Biochemist: The target is a HEPN domain-containing protein from Eubacteriales.

Its sequence is: MIKNNYLDIAKNDLAYLESVLASGNTFYNQLAVQCQQVAEKYLKGYLEACFLDEDVSDLLRKHNMKKIASRMNSWKPELSLDTVGLAYLTDFYYDARYPGDDFYTVTKEDFEKCQSIMYDTISKLNELPIN

The starting nanobody is: QVQLQESGGGLVQAGGSLRLSCTTSGFKSSIPVVSWFRQAPGEEREFVGAISTFGGVTDYADSVKGRFTISRDNAKNTFYLQMNSLKTEDTAVYYCAAGYNFPLRGAESYDYWGQGTQVTVSS

Predicted complex (target, then binder):
């Protein structure tokens, strides 16, 4: 049962993504969007769980993961979130999903970068204690 | 420094069971995927199965599906391959491997490999 919080939803989204990948799926636009969504929800999940003394309401409404991660790094520098990588990943929120001048066809190489950024982010966040 | 070490191999009669262990150490960050491969003499390495460490997703080769189970013990940095209903065809050196990318079945997806443990299934 998925609980109504960002971290539980993020974990469910990750399991979905990994199941799709294990089956050999190569729909890289959709897969890159999933990497973006998982990373964003993991960031917000840890904001909810680990930054209780801070006003995080503005960050929970954002999709700009560079901004979210920069603020988290300022509060806890040892976290060392990759703000450049998360900026790159942020672009897929719109650019791989919607038609328009910014639409981008995701290559396998692009997806592998998105995946790497997602896992790096999760690994760093998992160093934080939950409470 | 990154290390993977297999253990638990040995001689077992057909129909028997064996559990292999893969202990991981020296990784700077959690590894997304751990897998088992096997290699019989004169053959290429064959995928056996894999597990994702974050999402818990598993995949198995058809030849072992229903007989082999991969599991993990995060507290001990250990991954297991439980092998049941063993057949003489399962005789091989078994390797654990770790990597950061999908697809799960290709050996080229894995950056780190153990040295292997021999499993021999006698009739």
């Amino acid at each position: 049962m998925i609980k109504n919080n960002y971290l539980d939803i993020a974990k469910n989204d990750l399991a979905y993504l990994e199941s799709v990948l294990a089956s050999g799926n190569t729909f890289y636009n959709q897969l890159a969007v999933q990497c973006q969504q998982v990373a964003e929800k993991y960031l917000k999940g840890y904001l909810e769980a680990c930054f209780l003394d801070e006003d995080v309401s503005d960050l929970l409404r954002k999709h700009n993961m560079k901004k979210i991660a920069s603020r988290m790094n300022s509060w806890k520098p040892e976290l060392s979130l990759d703000t450049v990588g998360l900026a790159y990943l942020t672009d897929f929120y719109y650019d791989a999903r919607y038609p328009g001048d910014d639409f981008y066809t995701v290559t396998k190489e692009d997806f592998e970068k998105c995946q790497s950024i997602m896992y790096d982010t999760i690994s760093k966040l998992n160093e934080l204690p939950i409470n | 420094q990154v290390q993977l070490q297999e253990s638990g191999g040995g001689l077992v009669q057909a129909g028997g069971s064996l559990r292999l262990s893969c202990t991981t150490s020296g990784f700077k960050s959690s590894i997304p995927v751990v897998s088992w491969f096997r290699q019989a003499p004169g053959e290429e390495r064959e995928f056996v199965g894999a597990i994702s460490t974050f999402g818990g997703v598993t995949d198995y080769a058809d030849s072992v599906k229903g007989r082999f189970t991969i599991s993990r013990d995060n507290a001990k940095n250990t991954f297991y391959l439980q092998m049941n209903s063993l057949k003489t065809e399962d005789t091989a050196v078994y390797y654990c491997a770790a990597g950061y990318n999908f697809p799960l079945r290709g050996a080229e997806s894995y950056d780190y490999w153990g040295q292997g443990t021999q499993v021999t299934v006698s009739s």

Which site are we looking at?

Structural biologist: A helical surface formed by target residues from L14 to A22 and from K108 to N126. Numbering is sequential along each chain, with no antibody scheme. All structures and outcomes here are computed predictions, and real binding may differ.

Biochemist: Take G56T in the nanobody's CDR2. The starting design has no reliable pose, so G56's contacts are unknown. Would this variant bind better or worse?

Structural biologist: Worse, by the prediction. It has no reliable pose either, so contacts can't explain why. G56 stays.

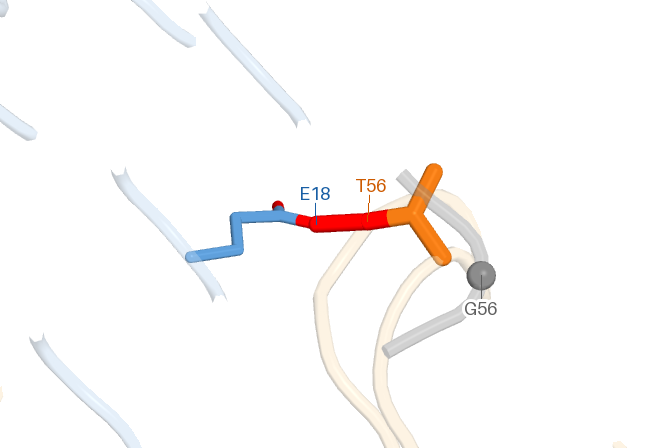
G56T near target E18, with the old side chain gray, the new one orange and target residues blue. In every panel, a dashed line is a polar contact in that particular model; the description keeps to bonds found in a majority of the models.

Biochemist: What are S29G and P32A in CDR1 likely to do to binding? Again, the old contacts are unknown.

Structural biologist: They're predicted to enhance it greatly. A defined pose appears, with the G29 backbone hydrogen-bonding to target S123 and A32 resting against target Y119. A more flexible loop may settle onto the helix more easily, though neither mutation can take sole credit. Both carry forward.

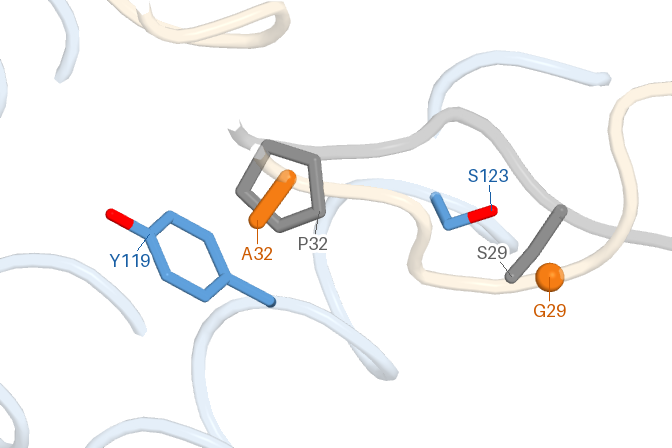
S29G and P32A with target Y119 and S123.

Biochemist: In CDR2, the G55 backbone hydrogen-bonds to target E18. If I introduce G55T, does binding go down?

Structural biologist: No, it's predicted to hold steady. Threonine lies against target L14 and A15 and bonds to E18, but G29 loses its bond to target S123. Gain and loss may cancel, and this variant isn't kept.

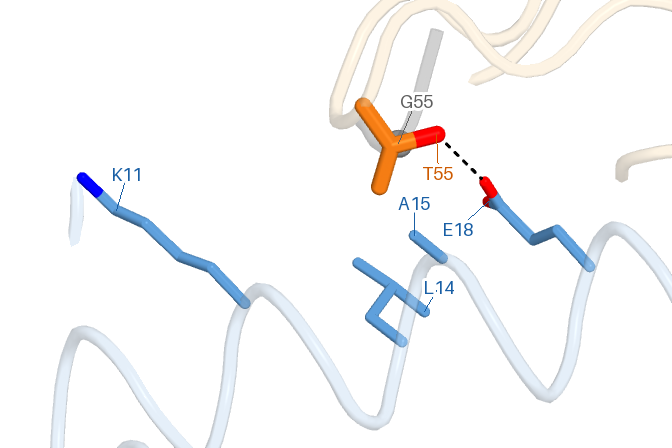
G55T with target K11, L14, A15 and E18.

Biochemist: T58 in CDR2 only grazes target A22. What's the likely effect of T58Q?

Structural biologist: A loss in predicted binding. Glutamine makes the same faint contact, so the interface offers no clear explanation. T58 stays.

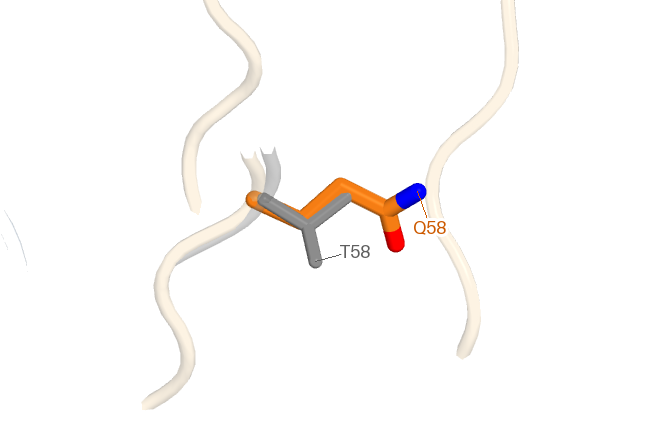
T58Q, with no target residue close enough to draw.

Biochemist: P103 in CDR3 sits against target L21. Predict the consequence of P103G for target engagement.

Structural biologist: Stronger engagement is expected, and P103G carries forward. Glycine hardly reaches L21, but the neighbouring F102 now does, while N101 contacts target E112 and hydrogen-bonds to its backbone. The G29 and G55 backbone bonds disappear, as does V57's contact with target A15. Removing the rigid proline may improve CDR3's fit enough to outweigh those losses.

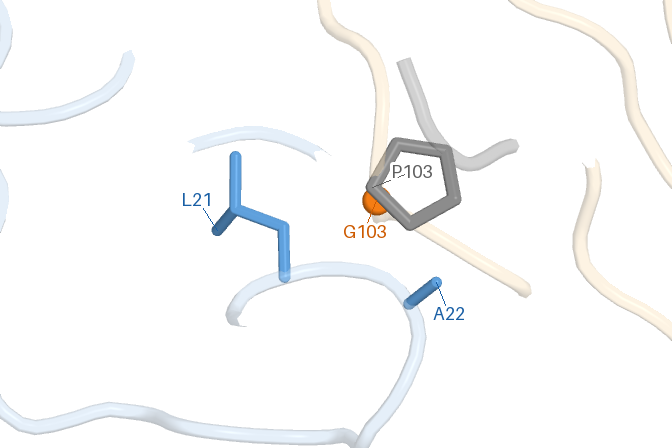
P103G with target L21 and A22.

Biochemist: Consider F54Q with F102P. F54 in CDR2 contacts target Y119, I122 and S123. F102 in CDR3 contacts target E18, L21 and A22, and its backbone bonds to Q115. Better or worse than the best design so far?

Structural biologist: Far worse in the prediction, with no dependable pose. Both rings probably bury nonpolar surface that the replacements can't cover, and proline also lacks a backbone NH. The two effects can't be separated, and both phenylalanines stay.

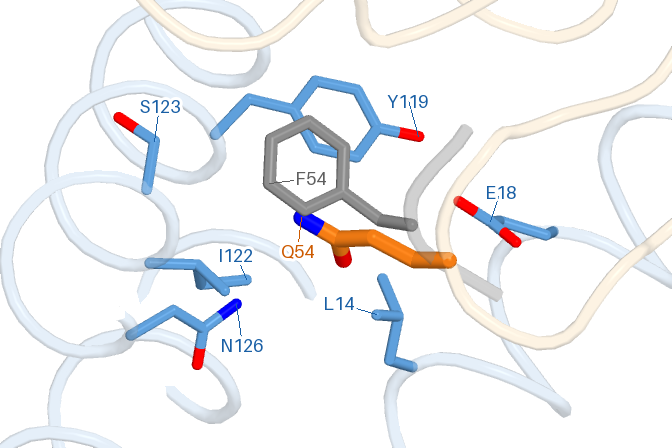
F54Q, laid onto the earlier design's pose, with target L14, E18, Y119, I122, S123 and N126.

Biochemist: G55 now just brushes target L14 and E18. What's G55P likely to do?

Structural biologist: Sharply diminish predicted binding, so it's dropped. The nanobody can't be placed with confidence. Proline may force a backbone shape that this part of CDR2 can't accommodate.

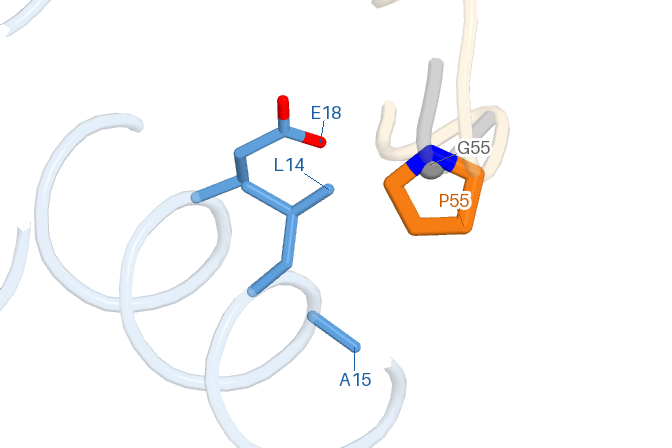
G55P with target L14, A15 and E18.

Biochemist: And if I introduce G55T at that lightly touching glycine, now with P103G present, does binding go down?

Structural biologist: No, predicted binding goes up, and G55T carries forward. Threonine again meets target L14 and A15 and bonds to E18, a mixed patch that plausibly suits its methyl and hydroxyl groups. V57 regains target A15, although N101 and F102 lose their packing against target E112 and L21, respectively. Only P103G distinguishes this from the earlier G55T variant, so the benefit appears to depend on CDR3.

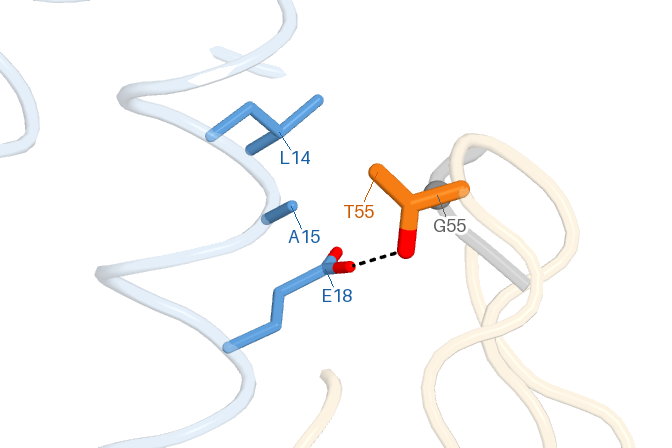
G55T with target L14, A15 and E18.

Biochemist: G29 in CDR1 now scarcely reaches target S123. What's the likely effect of G29Y?

Structural biologist: A predicted loss, even though tyrosine lies against S123. The loop may need glycine's flexibility or small size more than the extra contact. G29 stays.

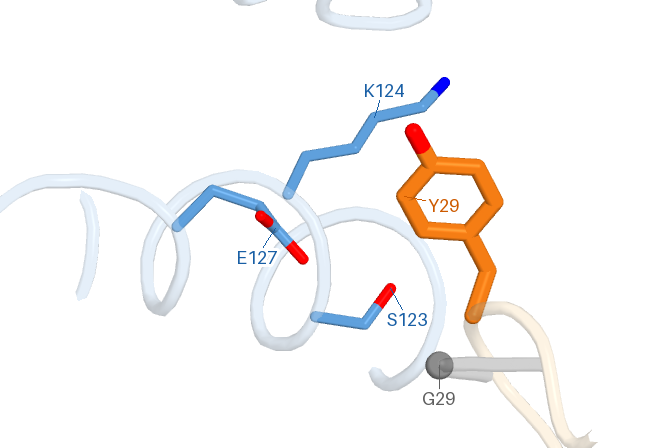
G29Y with target S123, K124 and E127.

Biochemist: A32 in CDR1 rests on target Y119. What do you predict A32H does to engagement?

Structural biologist: Much weaker engagement is expected, so A32 stays. Histidine still contacts Y119, but N101 loses its hydrogen bond to target Q115. The larger ring probably crowds a close fit and disturbs CDR3.

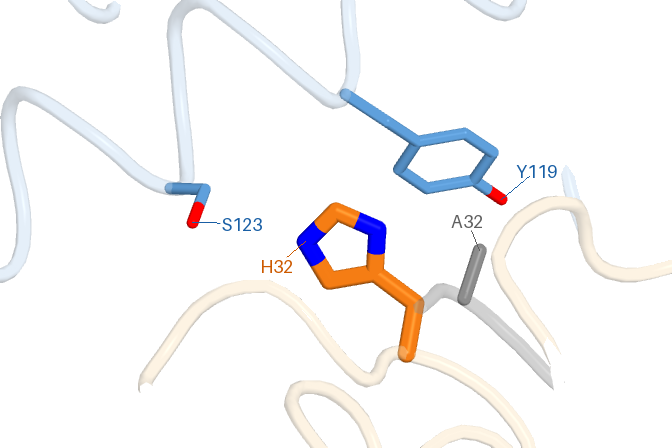
A32H with target Y119 and S123.

Biochemist: F54 lies across target Y119, I122 and S123. Would F54H bind better or worse than the best design so far?

Structural biologist: Worse, as modelled. Histidine keeps target Y119 and picks up L14, but no longer covers I122 and S123. A smaller, more polar ring seems less suited to this largely hydrophobic patch. F54 stays.

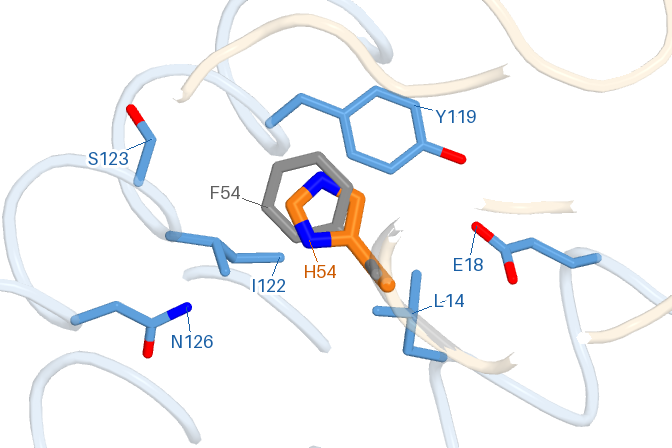
F54H with target L14, E18, Y119, I122, S123 and N126.

Biochemist: S52 in CDR2 hydrogen-bonds to target E18. What's S52R likely to do?

Structural biologist: Greatly diminish predicted binding, leaving no trustworthy pose. Arginine could pair with glutamate in principle, but it probably can't fit where serine does. S52 stays.

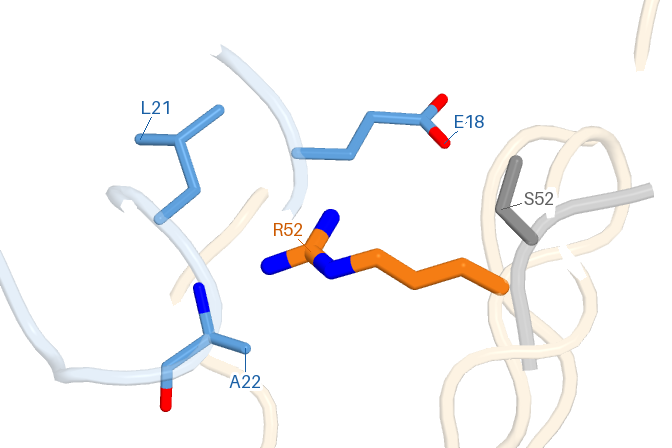
S52R with target E18, L21 and A22.

Biochemist: T55 touches target L14 and A15 and bonds to E18. If I introduce T55R, does binding go down?

Structural biologist: Yes, it's predicted to drop steeply. The nanobody takes a different pose, where arginine forms salt bridges with target D91 and D95 and bonds to the D102 backbone. It's probably too bulky for the original site, and salt bridges elsewhere don't appear to compensate. T55 stays.

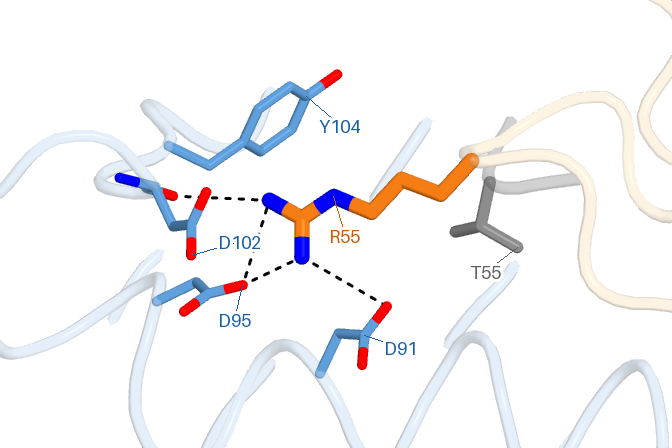
T55R with target D91, D95, D102 and Y104, the earlier binder laid onto the variant's pose.

Biochemist: What's the likely effect of S30R with G106D? S30 in CDR1 skims target Y119, D120 and S123, while G106 in CDR3 has no consistent contact.

Structural biologist: No real change in predicted binding. R30 lies against target Y119 and D120 and bonds to the S116 backbone, while D106 grazes target K108. These may be exposed contacts that add little, or the mutations may offset each other. Neither is kept.

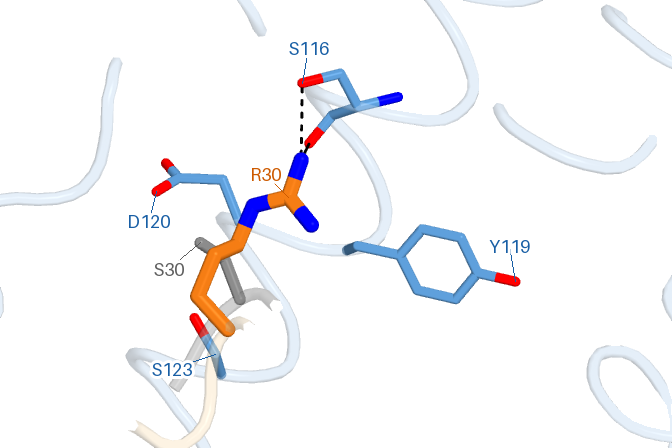
S30R with target S116, Y119, D120 and S123.

Biochemist: Predict the consequence of D59S with G103T. D59 in CDR2 rests on target A22, and G103 in CDR3 lightly touches target L21.

Structural biologist: Weaker predicted engagement, so neither is kept. S59 retains A22, and T103 contacts and hydrogen-bonds to target Q115. CDR1 gains contacts with target S123, N126 and E127. However, F54 loses target S123, and N101 loses its bonds to target E112 and Q115. Threonine may compete with N101 for Q115, though D59S could also contribute.

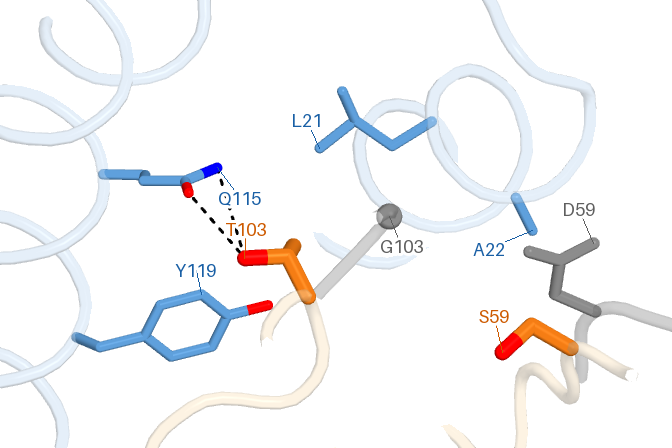
D59S and G103T with target L21, A22, Q115 and Y119.

Biochemist: S52 bonds to target E18, and L104 in CDR3 leans on target E112. Would S52T with L104Y bind better or worse?

Structural biologist: Worse, by the prediction, and neither is kept. T52 preserves the bond and adds packing against E18, Y104 spans target K108 and E112, and F102 regains target L21. But N101 loses its bonds to target E112, Q115 and S116. Extra bulk at either position may push it out of place.

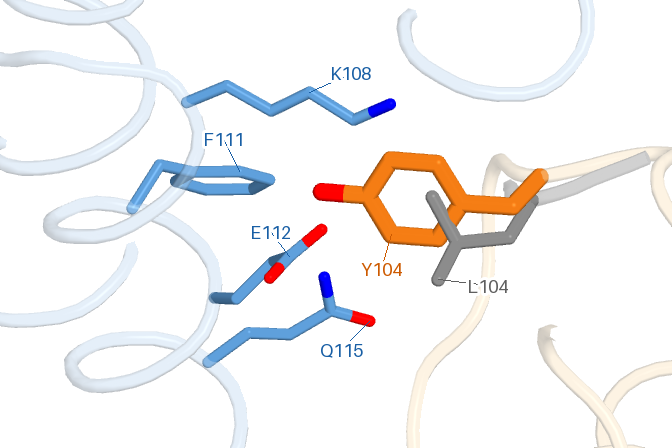
L104Y with target K108, F111, E112 and Q115.

Biochemist: Which variant ranks best overall?

Structural biologist: The one combining S29G, P32A, G55T and P103G. It has a confidently modelled interface and is predicted to bind far better than the start.

Its sequence is: QVQLQESGGGLVQAGGSLRLSCTTSGFKGSIAVVSWFRQAPGEEREFVGAISTFTGVTDYADSVKGRFTISRDNAKNTFYLQMNSLKTEDTAVYYCAAGYNFGLRGAESYDYWGQGTQVTVSS

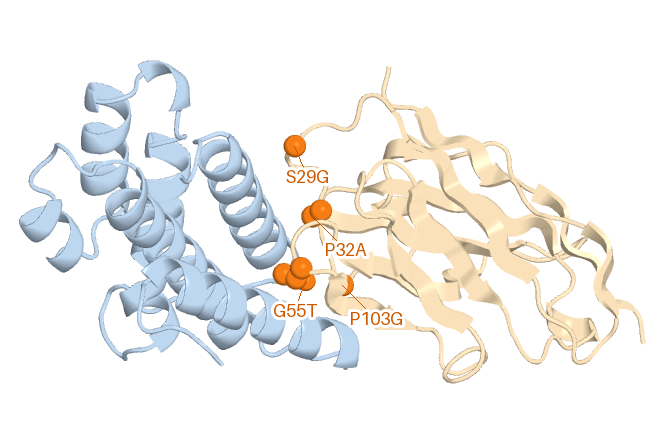
The final complex, with the target pale blue, the binder pale orange and side chains that differ from the start as orange spheres.

Biochemist: So what does this target want from a binder?

Structural biologist: The predictions favor phenylalanines at binder position 54, over target Y119, I122 and S123, and at 102, over target E18 and A22. They favor compact hydroxyl side chains, S52 and T55, hydrogen-bonding to target E18, and a small A32 against target Y119. In CDR3, the polar N101 bonds to target E112, Q115 and S116, and variants that lose any of those bonds rank lower. Binder V57, D59 and L104 complete the packing, while glycines at 29 and 103 may let the loops settle.

They argue against arginine at 52 or 55, proline at 55 or 103, large rings at 29 or 32, and a more polar residue at 54. Added contacts don't appear to help when they come at the cost of N101's hydrogen bonds.